The target is a LysR substrate-binding domain-containing protein from Hyphomicrobiales.

Target sequence: MPPSRFPPSPTLGDSSPDIALHLSVGGGAVEFRRDRIDLAIRRLDFALPEAWHVRRLFPEKVGPVMSPQLAPAFASGKYIALGSKTRPDAWSRWLSIHPSVRRPTEIRFYDHHFLIVEAASAGLGVALSPRVLATDDIDRGRLIAPAGFDPDESHYGLIWTGENELSGKAHDLALWLQEQCNFI

Starting binder sequence: MSEEEIRRLIERMEALKRRAREEYGIEAEFEVPEEMIKSGEPELVFHFIASKKGKITRRKFKRAIRILVSPDDLLIALAIVIKELAEAQ

A model of the two together, with the target as the first chain:
Amino acid sequence: MPPSRFPPSPTLGDSSPDIALHLSVGGGAVEFRRDRIDLAIRRLDFALPEAWHVRRLFPEKVGPVMSPQLAPAFASGKYIALGSKTRPDAWSRWLSIHPSVRRPTEIRFYDHHFLIVEAASAGLGVALSPRVLATDDIDRGRLIAPAGFDPDESHYGLIWTGENELSGKAHDLALWLQEQCNFI
Amino acid sequence: MSEEEIRRLIERMEALKRRAREEYGIEAEFEVPEEMIKSGEPELVFHFIASKKGKITRRKFKRAIRILVSPDDLLIALAIVIKELAEAQ
């Protein structure tokens, strides 16, 4: 009998860590068939249609980041919080579970999340950032994270639609990402 | 997104690509058509490939899994994939 087209093993060890992705970037509704999309990667902070399949990825750690000269302003509550219009309640939610952190004087909103991290690096305020986006700037001394990073209840998810749950490629990717989420 | 915002996003992606190589030994490549940048409106299409153990070739781009990402999530998703690839043993 010929071997199965899809490997039965749950690991991707024999596929070796090579990732080949064709990323389309777009806001708005996901149109899997019209746009020939195999998978979507989204934060799981909205209601999903029941027809969609979802595989949760590991939670992201988030925390306030700022240029070093803003540390006294942050500690004293005399800072501007930088928020994203696409996540308008992120700061209020974060502050509600970190009551020891002084509240900002205002929250200033930007159109996209990556702009708030850039604004923080320029010294314009304090951004609430995923750790993975801030690591390089922290290592280079452009940003600091005095309150650290804590798990966010939101997760990134792999989302697809189809008659048979996952295609072989989407299934292999989902297993690989879930396996990699374990500590090495 | 405006053209200016798209170019700034591309600059951060180039920084992420350099970090992946320098700190993790991961080769990564992506492509963004210039006409999509200048239009300032469209969904961007990135062909992204990362490899820990081999050279990236044009053929790998053609065989890539097609994934949709929002503009806000692009850098985070790429950083997650690169971090996970770097931590693989």
């Amino acid at each position: 009998m010929p071997p199965s087209r899809f490997p039965p093993s749950p690991t991707l060890g024999d596929s070796s860590p090579d990732i080949a992705l064709h990323l389309s970037v777009g806001g708005g509704a996901v149109e899997f068939r019209r746009d020939r999309i195999d998978l979507a990667i989204r934060r799981l902070d909205f209601a999903l249609p029941e027809a969609w399949h979802v595989r949760r990825l590991f939670p992201e750690k988030v925390g306030p980041v700022m240029s070093p000269q803003l540390a006294p302003a942050f500690a004293s509550g005399k800072y501007i919080a930088l928020g994203s219009k696409t996540r308008p309640d992120a700061w209020s939610r974060w502050l509600s579970i970190h009551p020891s952190v002084r509240r900002p004087t205002e929250i200033r909103f930007y159109d996209h999340h990556f702009l708030i991290v850039e604004a923080a690096s320029a010294g314009l305020g304090v951004a609430l950032s995923p750790r993975v986006l801030a690591t390089d700037d922290i290592d280079r001394g452009r940003l600091i994270a005095p309150a650290g990073f804590d798990p966010d209840e939101s997760h990134y998810g792999l989302i697809w639609t189809g008659e048979n749950e996952l295609s072989g490629k989407a299934h292999d990717l989902a297993l690989w990402l879930q396996e990699q989420c374990n500590f090495i | 997104m405006s053209e200016e915002e798209i170019r700034r996003l591309i600059e951060r992606m180039e920084a992420l690509k350099r970090r992946a190589r320098e700190e993790y030994g991961i080769e990564a490549e992506f492509e963004v058509p210039e006409e999509m940048i200048k239009s300032g409106e469209p969904e961007l299409v990135f062909h992204f490939i990362a490899s820990k153990k081999g050279k990236i070739t044009r053929r790998k781009f053609k065989r890539a899994i097609r994934i949709l990402v929002s503009p806000d999530d692009l850098l985070i998703a790429l950083a997650i994939v690169i971090k996970e690839l770097a931590e693989a043993q």

All structures and binding outcomes described here are computed predictions rather than measurements.

The first design carries S51K+K53R+P71Y+L78Q. In the starting binder, S51 hydrogen-bonds to target D18, K53 grazes the target, and P71 and L78 rest against target V25 and L23, respectively. With these changes, the binder is expected to bind less avidly. No reliable bound structure emerges, so the cause cannot be assigned.

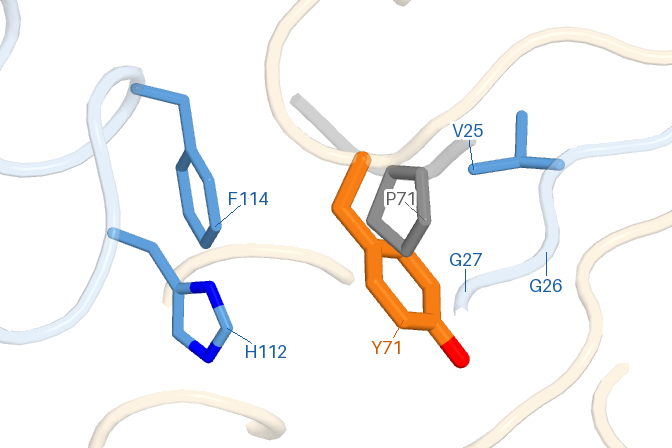
Binder change P71Y, with the old side chain gray, the new one orange, and target residues including V25, H112 and F114 blue. These views use one predicted model apiece and draw its polar contacts as dashes; only those that persist from model to model count as bonds in the text.

In R8F+F46I+K53F+L85P, the replaced R8 forms a salt bridge with target E118, F46 contacts target L23 and V25, and L85 contacts target P17 and I19. Predicted affinity falls. The binding mode is unresolved, although a lost ion pair and a proline in the fourth helix are plausible costs.

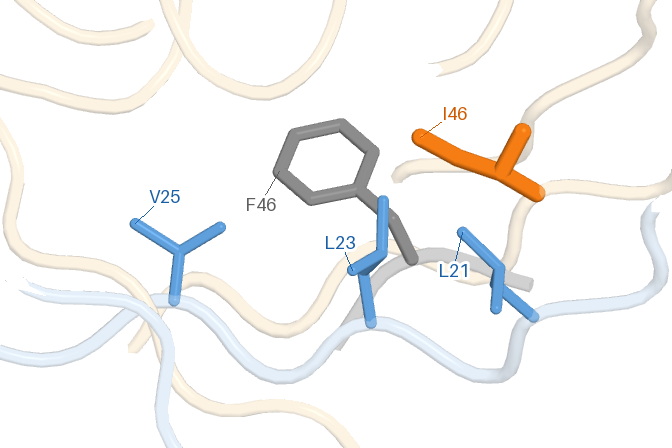
F46I, overlaid on the parent structure, near target L21, L23 and V25.

V69N alters a residue of the binder's third strand whose backbone pairs with target S24 and G26. It makes for a worse predicted binder. No dependable complex is obtained, but asparagine favors strands less than valine does and may loosen this pairing.

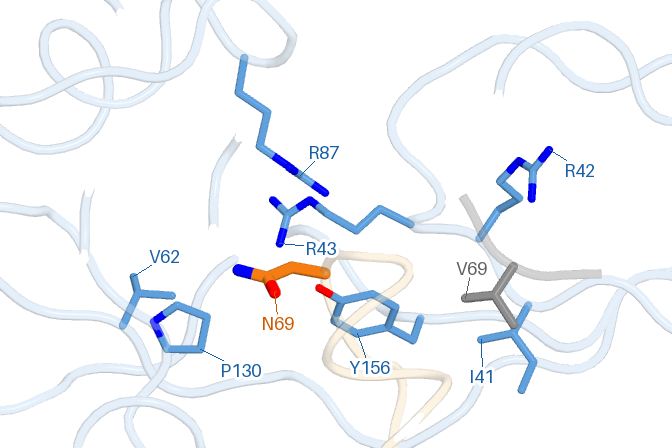
V69N, overlaid on the parent structure, near target I41, P130 and Y156.

L68H replaces the adjacent leucine, which lies against target S24, V30, I37 and A40 and pairs with the backbone of target L39 and I41. With it in place, the binder is predicted to far outperform the parent sequence, the best design so far. Histidine keeps the pairing and most of the packing while adding hydrogen bonds to the backbone of target S24 and G26. Its ring probably satisfies polar groups that leucine can only cover. L68H is carried forward.

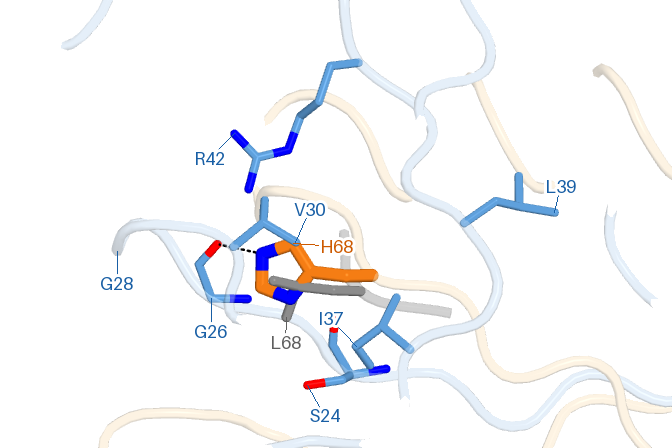
L68H among target S24, G26, V30 and I37.

E43Q neutralizes a binder loop residue that hydrogen-bonds to target S24, touches V25 and lies near the acidic D35. The prediction is essentially no change from the parent sequence, which is retained. Glutamine keeps the hydrogen bond but loses the V25 contact, perhaps offsetting any relief of repulsion.

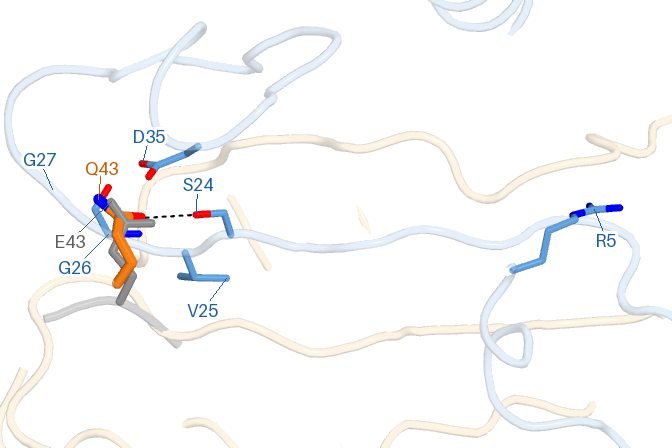
E43Q beside target S24, V25 and D35.

Another change, S51M, is made in the binder's second strand, where serine touches target P17 and hydrogen-bonds to D18. The computed outcome is a steep decline in binding. The complex is poorly defined; methionine cannot replace the hydroxyl's bond and may be too large.

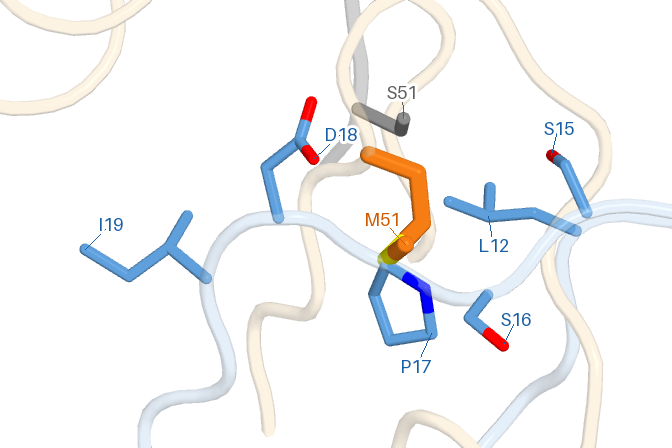
S51M, overlaid on the parent structure, near target P17 and D18.

In R19E+L44Y+R63K+I76K, the original R19 forms salt bridges with target D136 and D139, L44 pairs with target V25, R63 lies near target K169, and I76 contacts target P130, V132, L133 and Y156. The binder is expected to bind far less avidly. No convincing pose results, but an acid facing acids and a charge in a hydrophobic patch are both likely penalties.

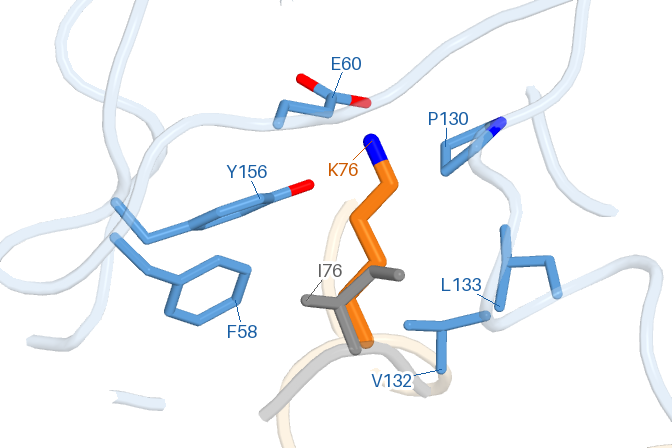
I76K, overlaid on the parent structure, near target P130, V132, L133 and Y156.

A50F enlarges a second-strand residue whose backbone bonds to target D18 and I19. Predicted affinity falls sharply. Phenylalanine reaches target L21, but the D18 bond disappears, as do binder contacts with target P7, P10 and L12. The ring may displace the target's N-terminal segment.

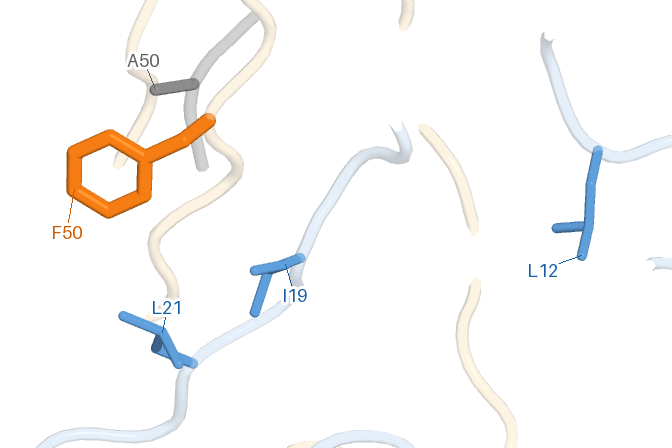
A50F beside target L12, I19 and L21.

V45A+R66K+H68L+I76K alters V45, which touches target F6 and H22, and R66, which touches both of these and target R36, along with the hydrogen-bonding H68 and hydrophobic I76. It makes for a much worse predicted binder. No reliable complex is available, though undoing L68H and again charging position 76 are reasonable suspects.

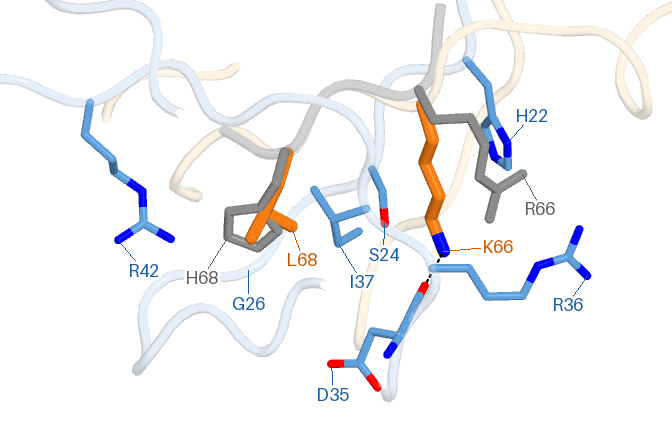
H68L and R66K near target H22, S24, G26 and R36.

In A50I+I65R+V81I+E84R, the original A50 pairs with target D18 and I19, and I65 pairs with target A20 and H22 while touching K169 and L173. Binder V81 contacts target I19, and E84 contacts target W176 and Q180. The design is predicted to fall far short of the parent sequence. R84 gains a salt bridge with target E179, but R65 loses target A20 and L173, and I50 loses target D18. Disturbed strand pairing may outweigh the new ion pair.

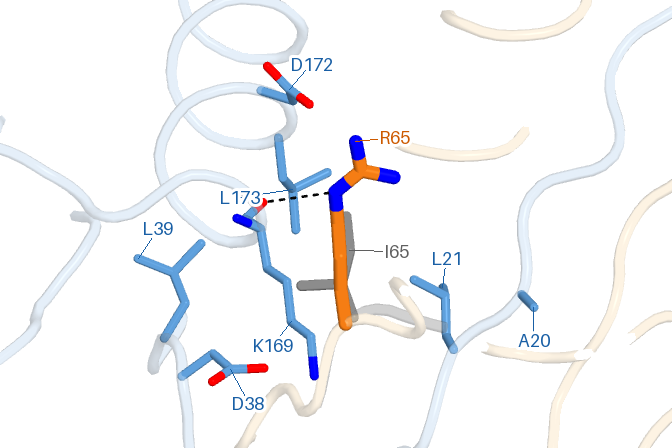
I65R among target A20, D38, K169 and L173.

In H47Y+R63K+R66K+P71V, H47 initially touches target S9 and H22 and bonds to the P7 backbone. Binder R63 and R66 lie near the like-charged target K169 and R36, and P71 meets target V25, G26 and H112. The prediction is an improvement on the parent sequence. Y47 adds contact with target P10 and V71 with target F114, while neither lysine retains the close like-charge approach. Better packing and reduced repulsion may both contribute, and all four changes are carried forward.

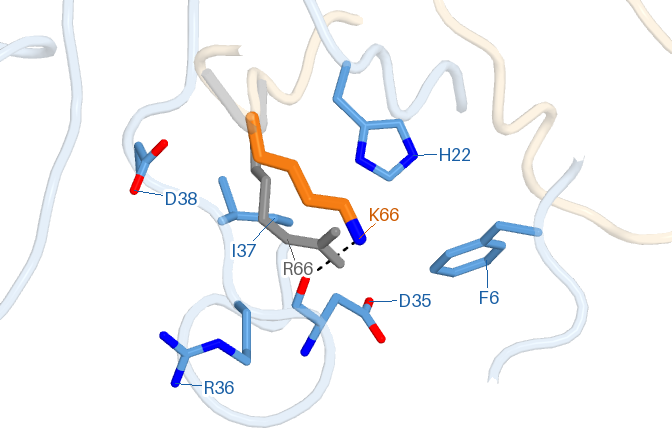
R66K beside target H22, D35, R36 and I37.

The next changes are F61R+V81I+K83E+E84L. Binder F61 contacts target I19, D172, L173 and W176, V81 touches target I19, K83 grazes target Q180 and F183, and E84 lies against target W176 and Q180, near the acidic E179. The computed outcome for binding is an improvement. L84 covers target W176, Q180 and C181, E83 forms a salt bridge with target R131, and I81 keeps its partner, while R61 makes no lasting contact. A better-matched fourth helix plausibly compensates for the lost aromatic packing. All four enter the parent sequence.

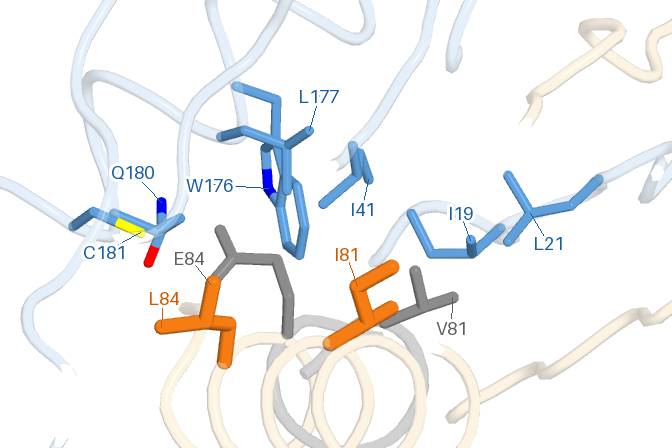
E84L and V81I near target I19, W176, Q180 and C181.

In R12L+Y47D+D72N+I80V, the original R12 bonds to target D137 and the L133 backbone, Y47 touches target H22, D72 hydrogen-bonds to target T86 and the H113 backbone, and I80 contacts target F58 and V132. The binder is expected to bind much less avidly. L12 reaches target F114 and D47 bonds to target H22, but the polar bonds at 12 and 72 vanish and V80 loses target V132. These losses probably dominate.

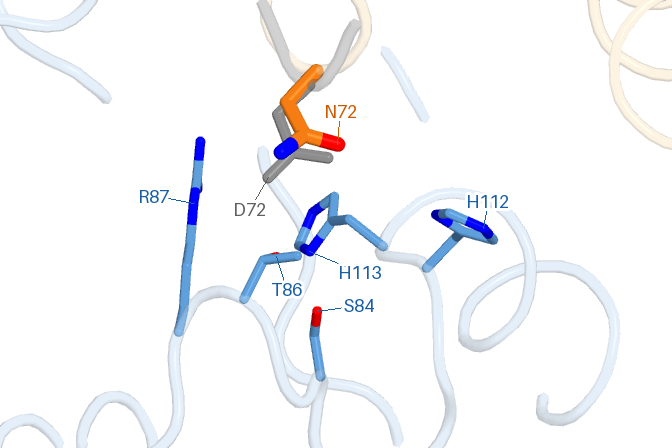
D72N beside target T86, R87 and H113.

R8Q+I67V+L74M+L84Y replaces the partner of target E118 and three hydrophobic residues: I67 against target L39 and I41, L74 against target L23 and V25, and L84 against target W176, Q180 and C181. Predicted affinity drops steeply. V67 keeps its contacts and adds target L23, but Q8 loses the salt bridge, M74 retains only V25, and Y84 only W176. Several losses may add together.

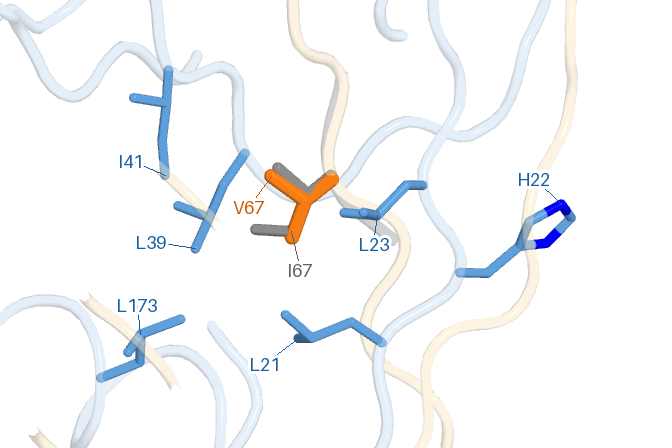
I67V among target L23, L39 and I41.

R12Y+K60R+I65M+D72N again changes the polar contacts R12 and D72, together with K60, which forms a salt bridge with target D18, and I65, which pairs with target A20 and H22. It makes for a far worse predicted binder. R60 keeps its bridge, but Y12 trades its bonds for contact with target E118, and N72 loses target H113. M65 now pairs with target D18 and A20, suggesting an unfavorable slip in strand register.

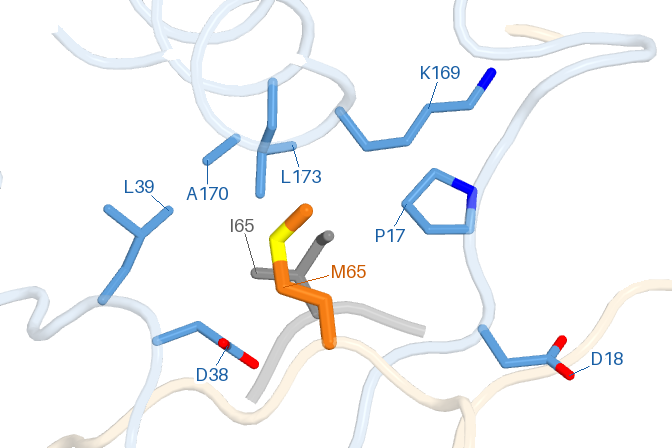
I65M near target P17, D18, K169 and L173.

I65F changes only that third-strand isoleucine, whose side chain sits among target D38, K169, A170 and L173. With it in place, the binder is predicted to greatly underperform the parent sequence. Phenylalanine keeps these neighbors but loses the backbone bonds to target A20 and H22, probably because its bulk pries the strands apart.

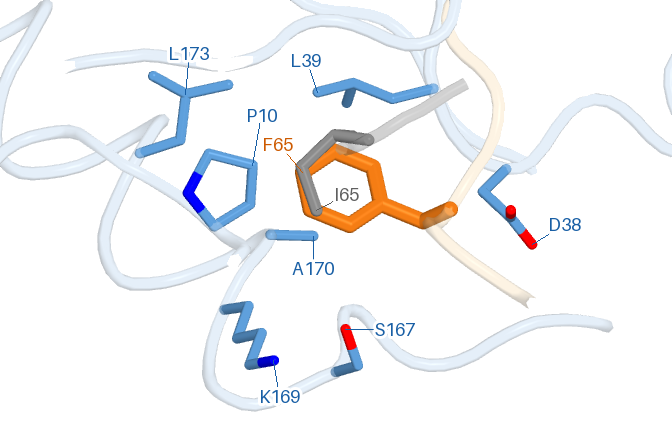
I65F among target D38, K169, A170 and L173.

In F48M+K52Q+H68S+I80M, the original F48 touches target L23, K52 grazes target S16, H68 bonds to target S24 and R42 while contacting V30, and I80 meets target F58 and V132. The prediction is a large regression from the parent sequence. M80 adds target I184, but M48 loses target L23, and S68 loses target S24 and V30. Serine is probably too short to stand in for histidine, although its effect is not isolated.

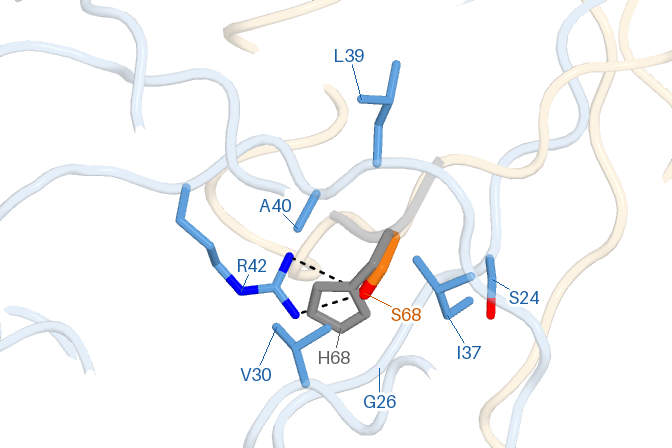
H68S near target S24, V30, I37 and R42.

The change R8Q is made alone, at the first-helix arginine that pairs with target E118. The computed outcome for binding is a decline. Glutamine only brushes target F114 and L115, suggesting that the salt bridge matters. The decline is smaller than with R8Q+I67V+L74M+L84Y, so the other changes there probably add a cost.

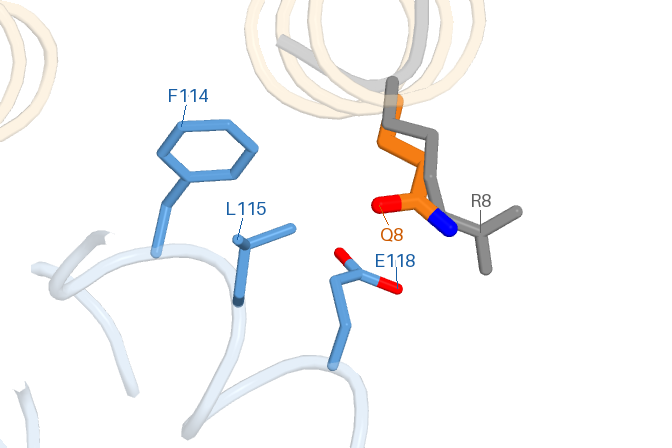
R8Q beside target F114, L115 and E118.

The best design overall carries H47Y+F61R+R63K+R66K+L68H+P71V+V81I+K83E+E84L and is predicted to bind far better than the starting binder.

Final sequence: MSEEEIRRLIERMEALKRRAREEYGIEAEFEVPEEMIKSGEPELVFYFIASKKGKITRRKRKKAIKIHVSVDDLLIALAIIIELLAEAQ

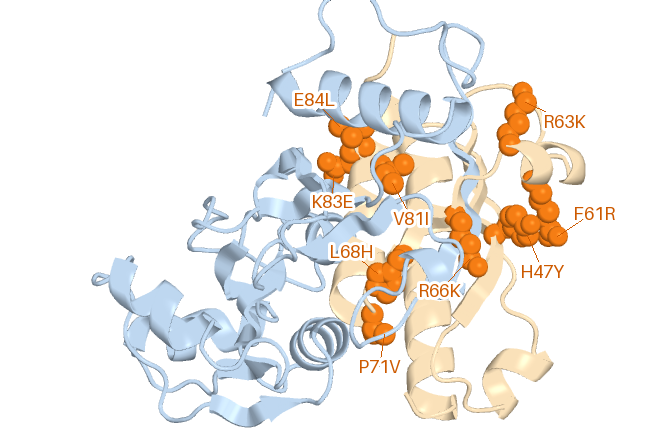
The final complex, with the target pale blue, the binder pale orange and the changed side chains as orange spheres.

The predictions favor a binder whose residues 44 to 50 and 65 to 69 pair, backbone to backbone, with target I19 to G26, the latter stretch also engaging target D38 to I41. Histidine at binder position 68, combining packing with hydrogen bonding, is the only individually isolated gain. Single changes also support keeping A50 and S51 small and I65 and V69 hydrophobic and β-branched.

Evidence from combined changes favors aliphatic side chains at binder positions 71, 74, 76, 80 and 84, and aspartate at 72. Around these, the preferred charges complement the target: binder R8, R12 and R19 face target E118, D137 and the D136/D139 pair, and binder E83 faces target R131, although only R8 is tested alone. The predictions argue against bulk at positions 50, 51 and 65, charge at 65 or 76, and new contacts gained at the expense of strand pairing or established salt bridges.